Interviewer: What is the target, and where does the binder sit?

Designer: It is a four-helix bundle protein from an unclassified Flavobacterium. The binder, a nanobody, is modelled against a loop near the N-terminus and the helical surface beside it. All structures and outcomes here are predictions, with no experiment behind them.

Interviewer: The target sequence is: MDINKPKFAKIFNFEDRLVRFAGECIIFSRKLEKTFEHDYYKNQLIRSSGSSSLNYGEAQGTITDKDFIFKISLSIKELKESRNSLKILDYIKAGIEEERNDLLTEVEELIAISSKMMNNKRI

The starting nanobody is: EVQLVESGGGLVQPGGSLRLSCAASGFTGILYVMGWFRQAPGQEREFVALINMITGRTDYEDSAKGRFTISRDNAKNTVYLQMNSLKPEDTGVYFCAAGLLGEAKGNTFQYWGQGTQVTVSS

Folding the sequences together gives this model.
């Protein structure tokens, strides 16, 4: 993680926070070994973290609460996939440990916040 | 309308402690972040601490680390700042700040309290 960038906690705009998470997943992935297992899970991580931000962006453009909840649920699904890809990479000690741990901490934060947002609309 | 009400300020000797409270009310939606800023006379308002009201994650300005602790009580929509080992340079007006999820642009707080005076002198 670039020490000169603001911490995730200081990014209050949630869409910007999701975009930053996806971007940091790419930066982390660039530093992985070139093996089949690293390539496989880095590609899954990049896809899912990017998709999470895109689905959230679409949710912001919805008209009904039902459509919003659906799009947020897709964003959450992709975050949970990102979390598991990161957990697998963590098990095999892939990449820089501090960066991997920061991403694992952040994805848990993003899931919690997104889930709160979705559940608030269901009520 | 959103209201932030600070309390707990006062006069204390160097090395002493104070606990500030800030209760949020009148909001619609999700209380997302709350924090504390301080302003000494003739100076700009400076960041002290923040807490994410959904996850409990905290962050501190370097000068506050190890001396101040921010915490929350979600049932009361309240944030606290426990200030220990107070120094004369901690003197100032302490402002509570809050942001709602989905209203934030960038990293700025949208709502501010009136402030509570903290004075550290012998």
């Amino acid at each position: 993680m670039d020490i000169n960038k603001p911490k995730f906690a200081k990014i209050f705009n949630f869409e910007d926070r999701l975009v930053r998470f996806a971007g940091e997943c790419i930066i982390f992935s660039r530093k992985l070994e070139k093996t089949f297992e690293h390539d496989y899970y880095k590609n899954q991580l990049i896809r899912s973290s990017g998709s999470s931000s895109l689905n959230y962006g679409e949710a912001q453009g919805t008209i009904t609460d039902k459509d919003f909840i659906f799009k947020i649920s897709l964003s959450i699904k992709e975050l949970k996939e990102s979390r598991n890809s990161l957990k697998i990479l963590d098990y095999i000690k892939a990449g820089i440990e501090e960066e991997r741990n920061d991403l694992l901490t952040e994805v848990e934060e993003l899931i919690a916040i997104s889930s709160k947002m979705m559940n608030n609309k269901r009520i | 309308e959103v209201q932030l009400v600070e309390s707990g300020g006062g006069l204390v000797q160097p090395g002493g402690s104070l606990r500030l409270s800030c209760a949020a009310s009148g909001f619609t939606g999700i209380l997302y972040v709350m924090g504390w800023f301080r302003q000494a006379p003739g100076q700009e308002r400076e960041f002290v601490a923040l807490i994410n009201m959904i996850t409990g994650r905290t962050d501190y300005e370097d000068s506050a680390k190890g001396r101040f602790t921010i915490s929350r009580d979600n049932a009361k929509n309240t944030v606290y700042l426990q200030m220990n080992s107070l120094k004369p340079e901690d003197t100032g007006v302490y402002f509570c700040a809050a942001g709602l999820l989905g209203e934030a642009k960038g990293n700025t707080f949208q709502y501010w309290g009136q402030g509570t005076q903290v004075t550290v002198s012998s």

What does Ala104→Pro in the binder's CDR3 do?

Designer: The modelled interface is about as good as before, so the starting design remains the baseline. Ala104 makes a backbone hydrogen bond to target Asn13, which proline only grazes. That bond appears dispensable here.

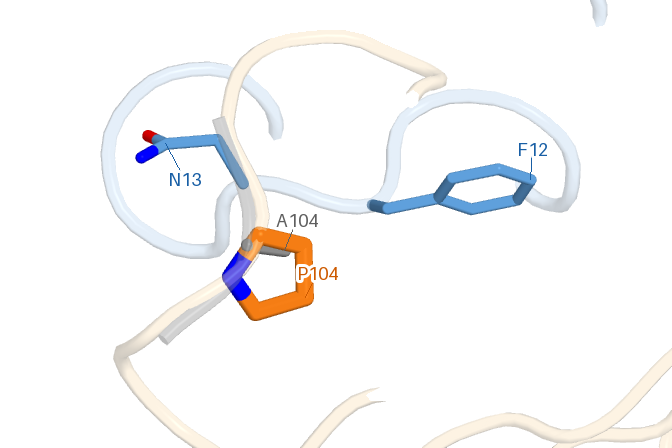
Ala104→Pro, with the old side chain gray, the new one orange, and target Phe12 and Asn13 blue. Each close-up shows one of several predicted models, with close polar atoms joined by dashes; the text follows the consensus of the predictions, so the two can differ.

Interviewer: And Val33→Thr in CDR1?

Designer: It is computed to be neutral and is not kept. Valine rests against target Phe12, while the similarly sized but polar threonine hardly reaches it. Binder Asp59 also loses its salt bridge to target Lys10, at no evident cost.

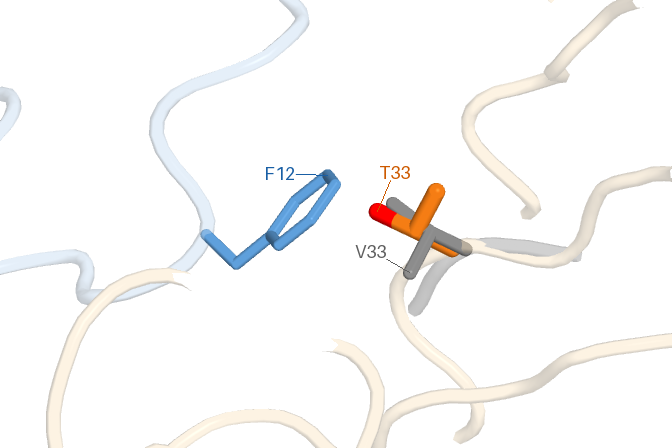
Val33→Thr beside target Phe12.

Interviewer: What about Asn52→Leu in CDR2?

Designer: This design is less likely to bind, by the model. Neither side chain makes much contact, but the pose shifts: binder Tyr32 and Val33 leave target Phe12, and binder Phe47 leaves target Lys10. Asparagine may help position its neighbors.

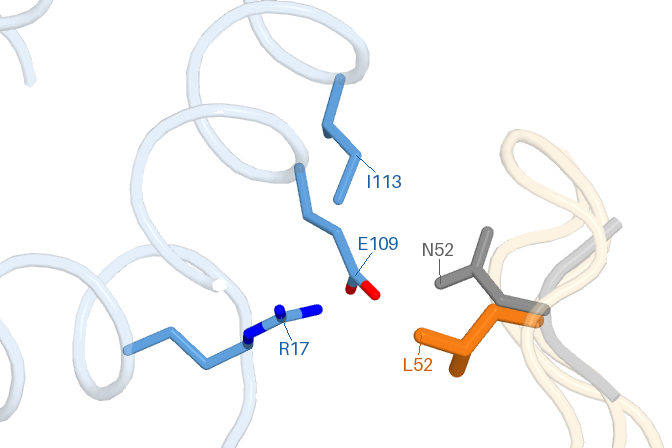
Asn52→Leu with target Arg17, Glu109 and Ile113.

Interviewer: How does Gly106→Asp in CDR3 fare?

Designer: The modelled interface improves, and this becomes the baseline. Glycine brushes target Asn13, and aspartate only brushes that residue and Phe12, so these contacts do not explain the gain. Replacing a flexible glycine might steady the loop.

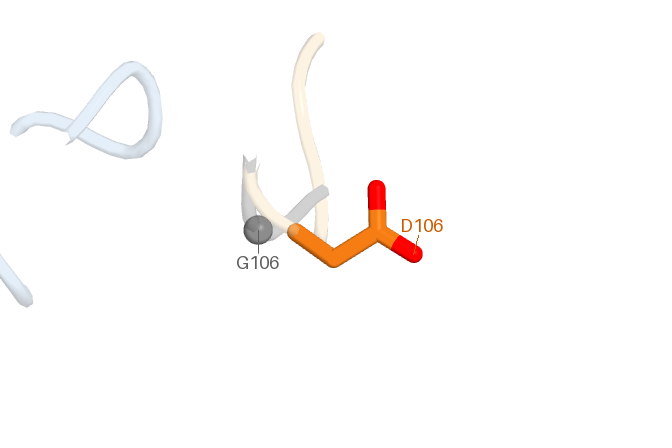
Gly106→Asp, with no target residue close enough to be drawn.

Interviewer: With Asp106 in place, what does Asn107→Gly do?

Designer: It is computed to be unfavorable. Asn107 lies against target Ile11 and hydrogen-bonds to the backbone of target Phe12, and glycine does neither. Binder Asp106 takes over both contacts, apparently without making up for the change, while binder Ala104 loses its bond to target Asn13.

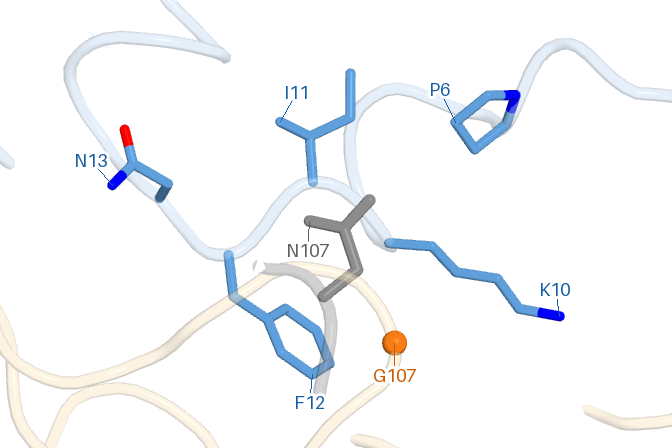
Asn107→Gly with target Lys10, Ile11, Phe12 and Asn13.

Interviewer: And Gly99→Val, also in CDR3?

Designer: By the model, this design is more likely to bind, so Val99 joins Asp106 in the baseline. Glycine has no stable target contact, whereas valine meets target Phe12. Covering more of that aromatic residue with a hydrophobic group plausibly accounts for the gain. Meanwhile, binder Arg57 loses both a salt bridge to target Glu106 and a like-charge approach to target Arg17.

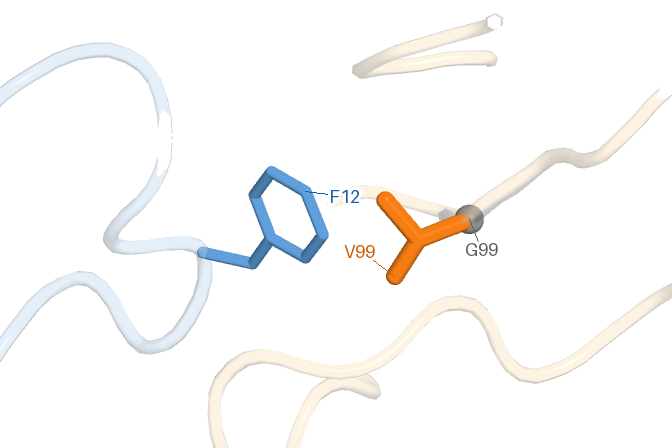
Gly99→Val beside target Phe12.

Interviewer: What happens with Asn52→Pro?

Designer: The modelled interface deteriorates. Faint contacts with target Arg17, Glu109 and Ile113 give way to a faint one with target Ala9. Binder Leu50 leaves target Phe12, and binder Thr55 loses its hydrogen bond to target Glu109, suggesting that proline's constrained backbone distorts CDR2.

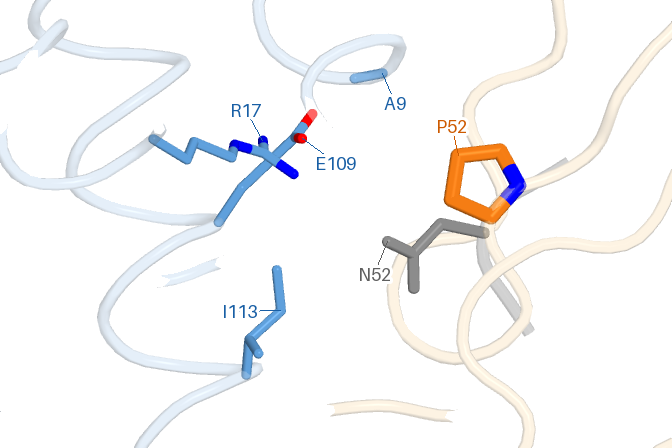
Asn52→Pro with target Ala9, Arg17, Glu109 and Ile113.

Interviewer: How about Thr108→Glu in CDR3?

Designer: The design is about equally likely to bind, by the model, and the baseline stands. Both residues merely skim target Phe12, and the added charge finds no partner.

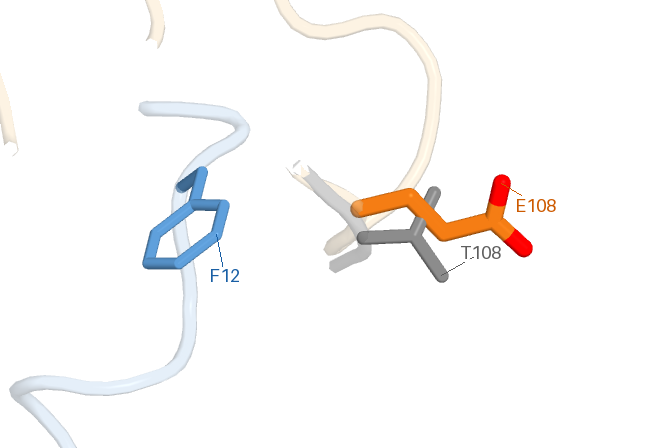
Thr108→Glu near target Phe12.

Interviewer: What does Val33→Tyr do?

Designer: That substitution is computed to be unfavorable. Tyrosine keeps valine's contact with target Phe12 and adds hydrogen bonds to target Arg17 and the backbone of target Ala9. However, binder Asp59 loses its salt bridge to target Lys7. Accommodating the ring may cost more than the new bonds return.

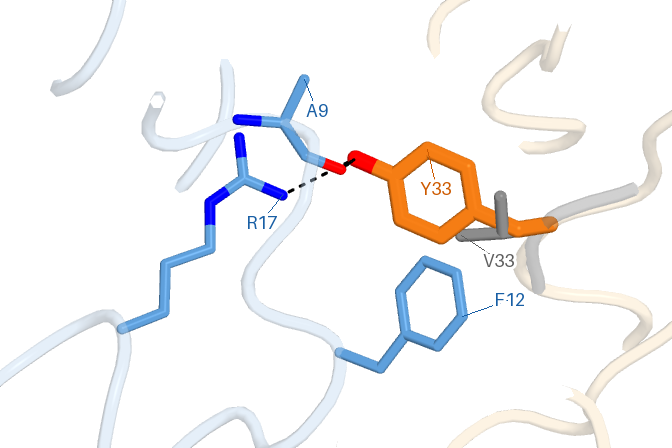
Val33→Tyr with target Ala9, Phe12 and Arg17.

Interviewer: And Asn52→Tyr?

Designer: The modelled interface deteriorates sharply. Like asparagine, tyrosine makes only glancing contacts, but the nanobody shifts. Binder Phe47 comes off target Lys10, and the bridge from binder Asp59 to target Lys7 breaks. With leucine and proline also unfavorable, this position seems to need asparagine's compact, polar shape.

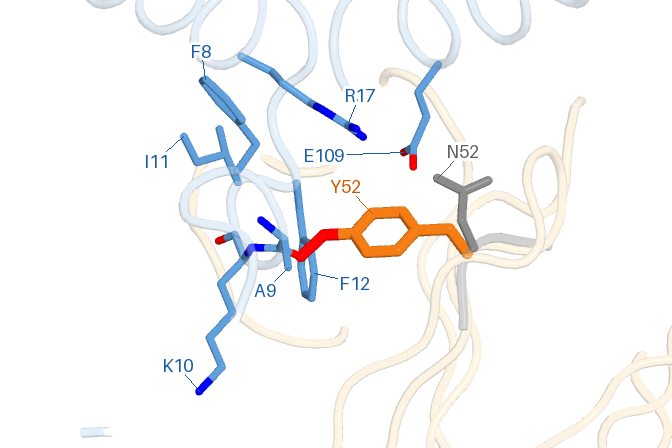
Asn52→Tyr with target Lys10, Ile11, Phe12, Arg17 and Glu109.

Interviewer: What comes of Leu50→His in CDR2?

Designer: Binding becomes less likely, by the model. Histidine retains leucine's contact with target Phe12 and also reaches target Lys10, but binder Phe47 loses its hold on that lysine. A polar ring may suit this hydrophobic spot less well than leucine.

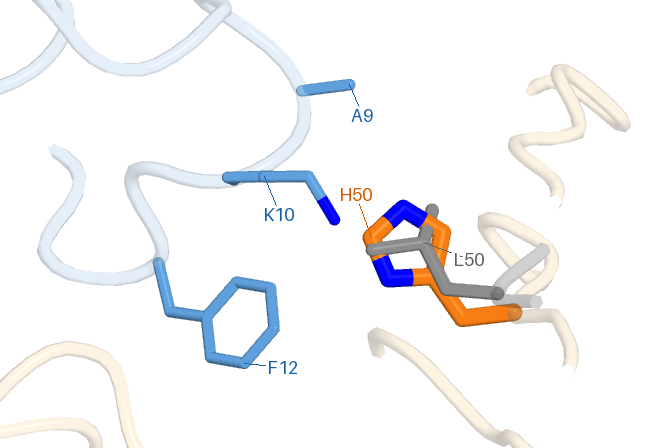
Leu50→His with target Ala9, Lys10 and Phe12.

Interviewer: How does Ala104→Leu fare?

Designer: It is computed to be unfavorable. In this baseline, alanine nestles against target Phe12 as well as bonding to target Asn13. Leucine keeps the backbone bond but loses the packing. Since compact proline is tolerated in the starting design, size may matter more here than the bond.

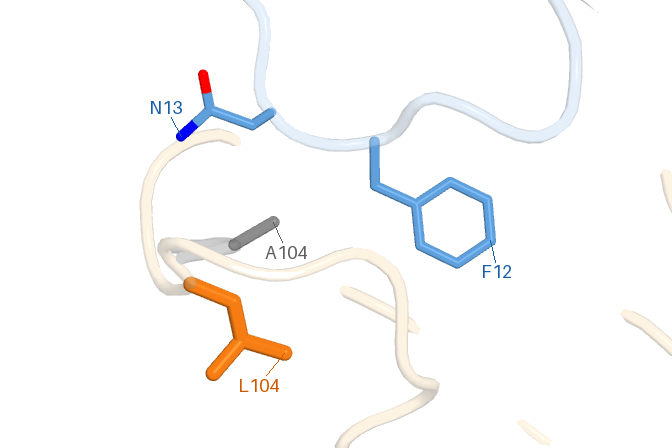
Ala104→Leu with target Phe12 and Asn13.

Interviewer: What about Asn107→Trp?

Designer: The modelled interface deteriorates. Tryptophan leans on target Lys10, giving up asparagine's contact with target Ile11 and its hydrogen bond to the target's Phe12 backbone. Together with the glycine result, this suggests that a modest polar side chain fits best along this loop.

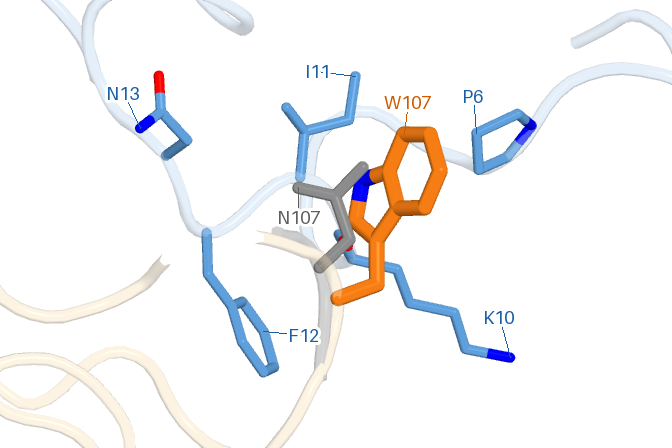
Asn107→Trp with target Lys10, Ile11, Phe12 and Asn13.

Interviewer: And Thr55→Asn in CDR2?

Designer: This design is far less likely to bind, by the model. Threonine sits against target Glu109 and hydrogen-bonds to it, while asparagine scarcely touches it. Both can donate hydrogen bonds, so the placement of threonine's hydroxyl is probably what counts.

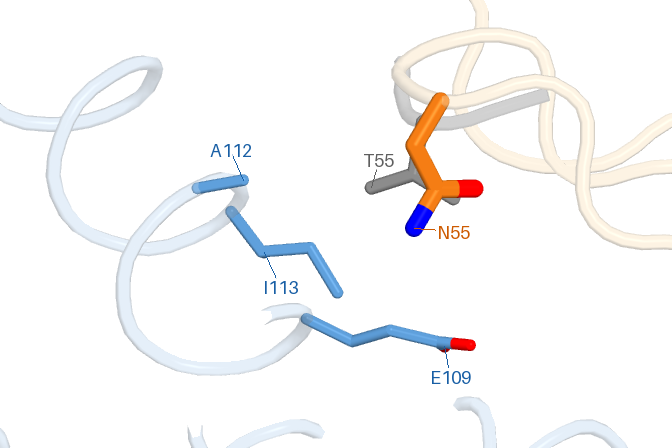
Thr55→Asn with target Glu109, Ala112 and Ile113.

Interviewer: What does Val33→Trp do?

Designer: It is computed to be strongly unfavorable. Tryptophan still contacts target Phe12, but binder Val99 no longer does, and binder Phe47 loses target Lys10. Crowding is a likely reason, since threonine is tolerated here, tyrosine is worse, and the still larger tryptophan is much worse.

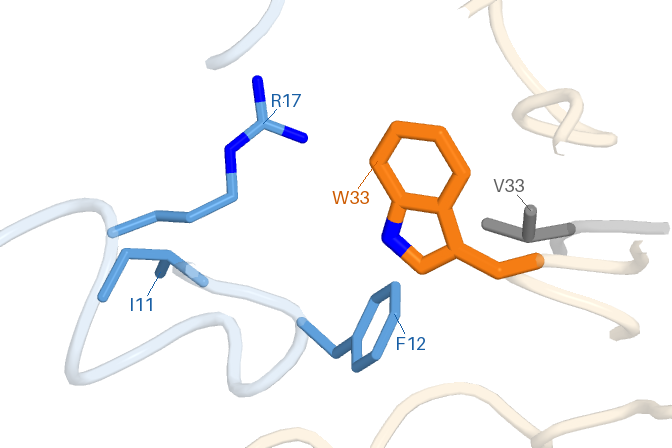
Val33→Trp with target Ile11, Phe12 and Arg17.

Interviewer: Which design is best overall?

Designer: The one carrying Gly99→Val/Gly106→Asp. By the model, it is far more likely to bind than the start, and its interface is predicted with confidence.

Its sequence is: EVQLVESGGGLVQPGGSLRLSCAASGFTGILYVMGWFRQAPGQEREFVALINMITGRTDYEDSAKGRFTISRDNAKNTVYLQMNSLKPEDTGVYFCAAVLLGEAKDNTFQYWGQGTQVTVSS

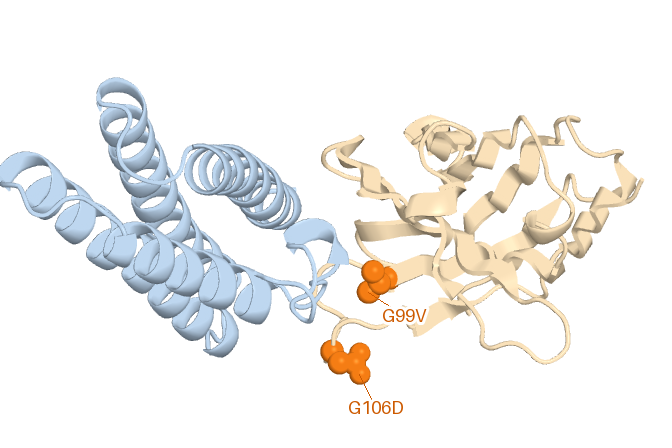
The final complex, with the target pale blue, the binder pale orange, and the Gly99→Val/Gly106→Asp side chains as orange spheres.

Interviewer: What does this target want from a binder?

Designer: The predictions favor a close hydrophobic fit around target Phe12, supplied by binder Tyr32, Val33, Leu50, Val99, Ala104 and Phe109. On the target's C-terminal helix, binder Ile30, Ile54 and Leu101 cover target Ile113, Lys116, Met117 and Asn120, though no substitution probes those positions.

They also favor well-placed polar groups: binder Thr55 at target Glu109, and binder Asn107 at the target's Phe12 backbone. Binder Asp59 pairs with target Lys7 and Lys10, with binder Phe47 against the latter. The binder's Asn52 and Asp106 are preferred despite little direct contact.

The predictions argue against bulky side chains at binder positions 33, 52, 104 and 107, and against proline at 52, histidine at 50, asparagine at 55 and glycine at 107. Around target Phe12, they favor modest side chains that add contact without displacing their neighbors.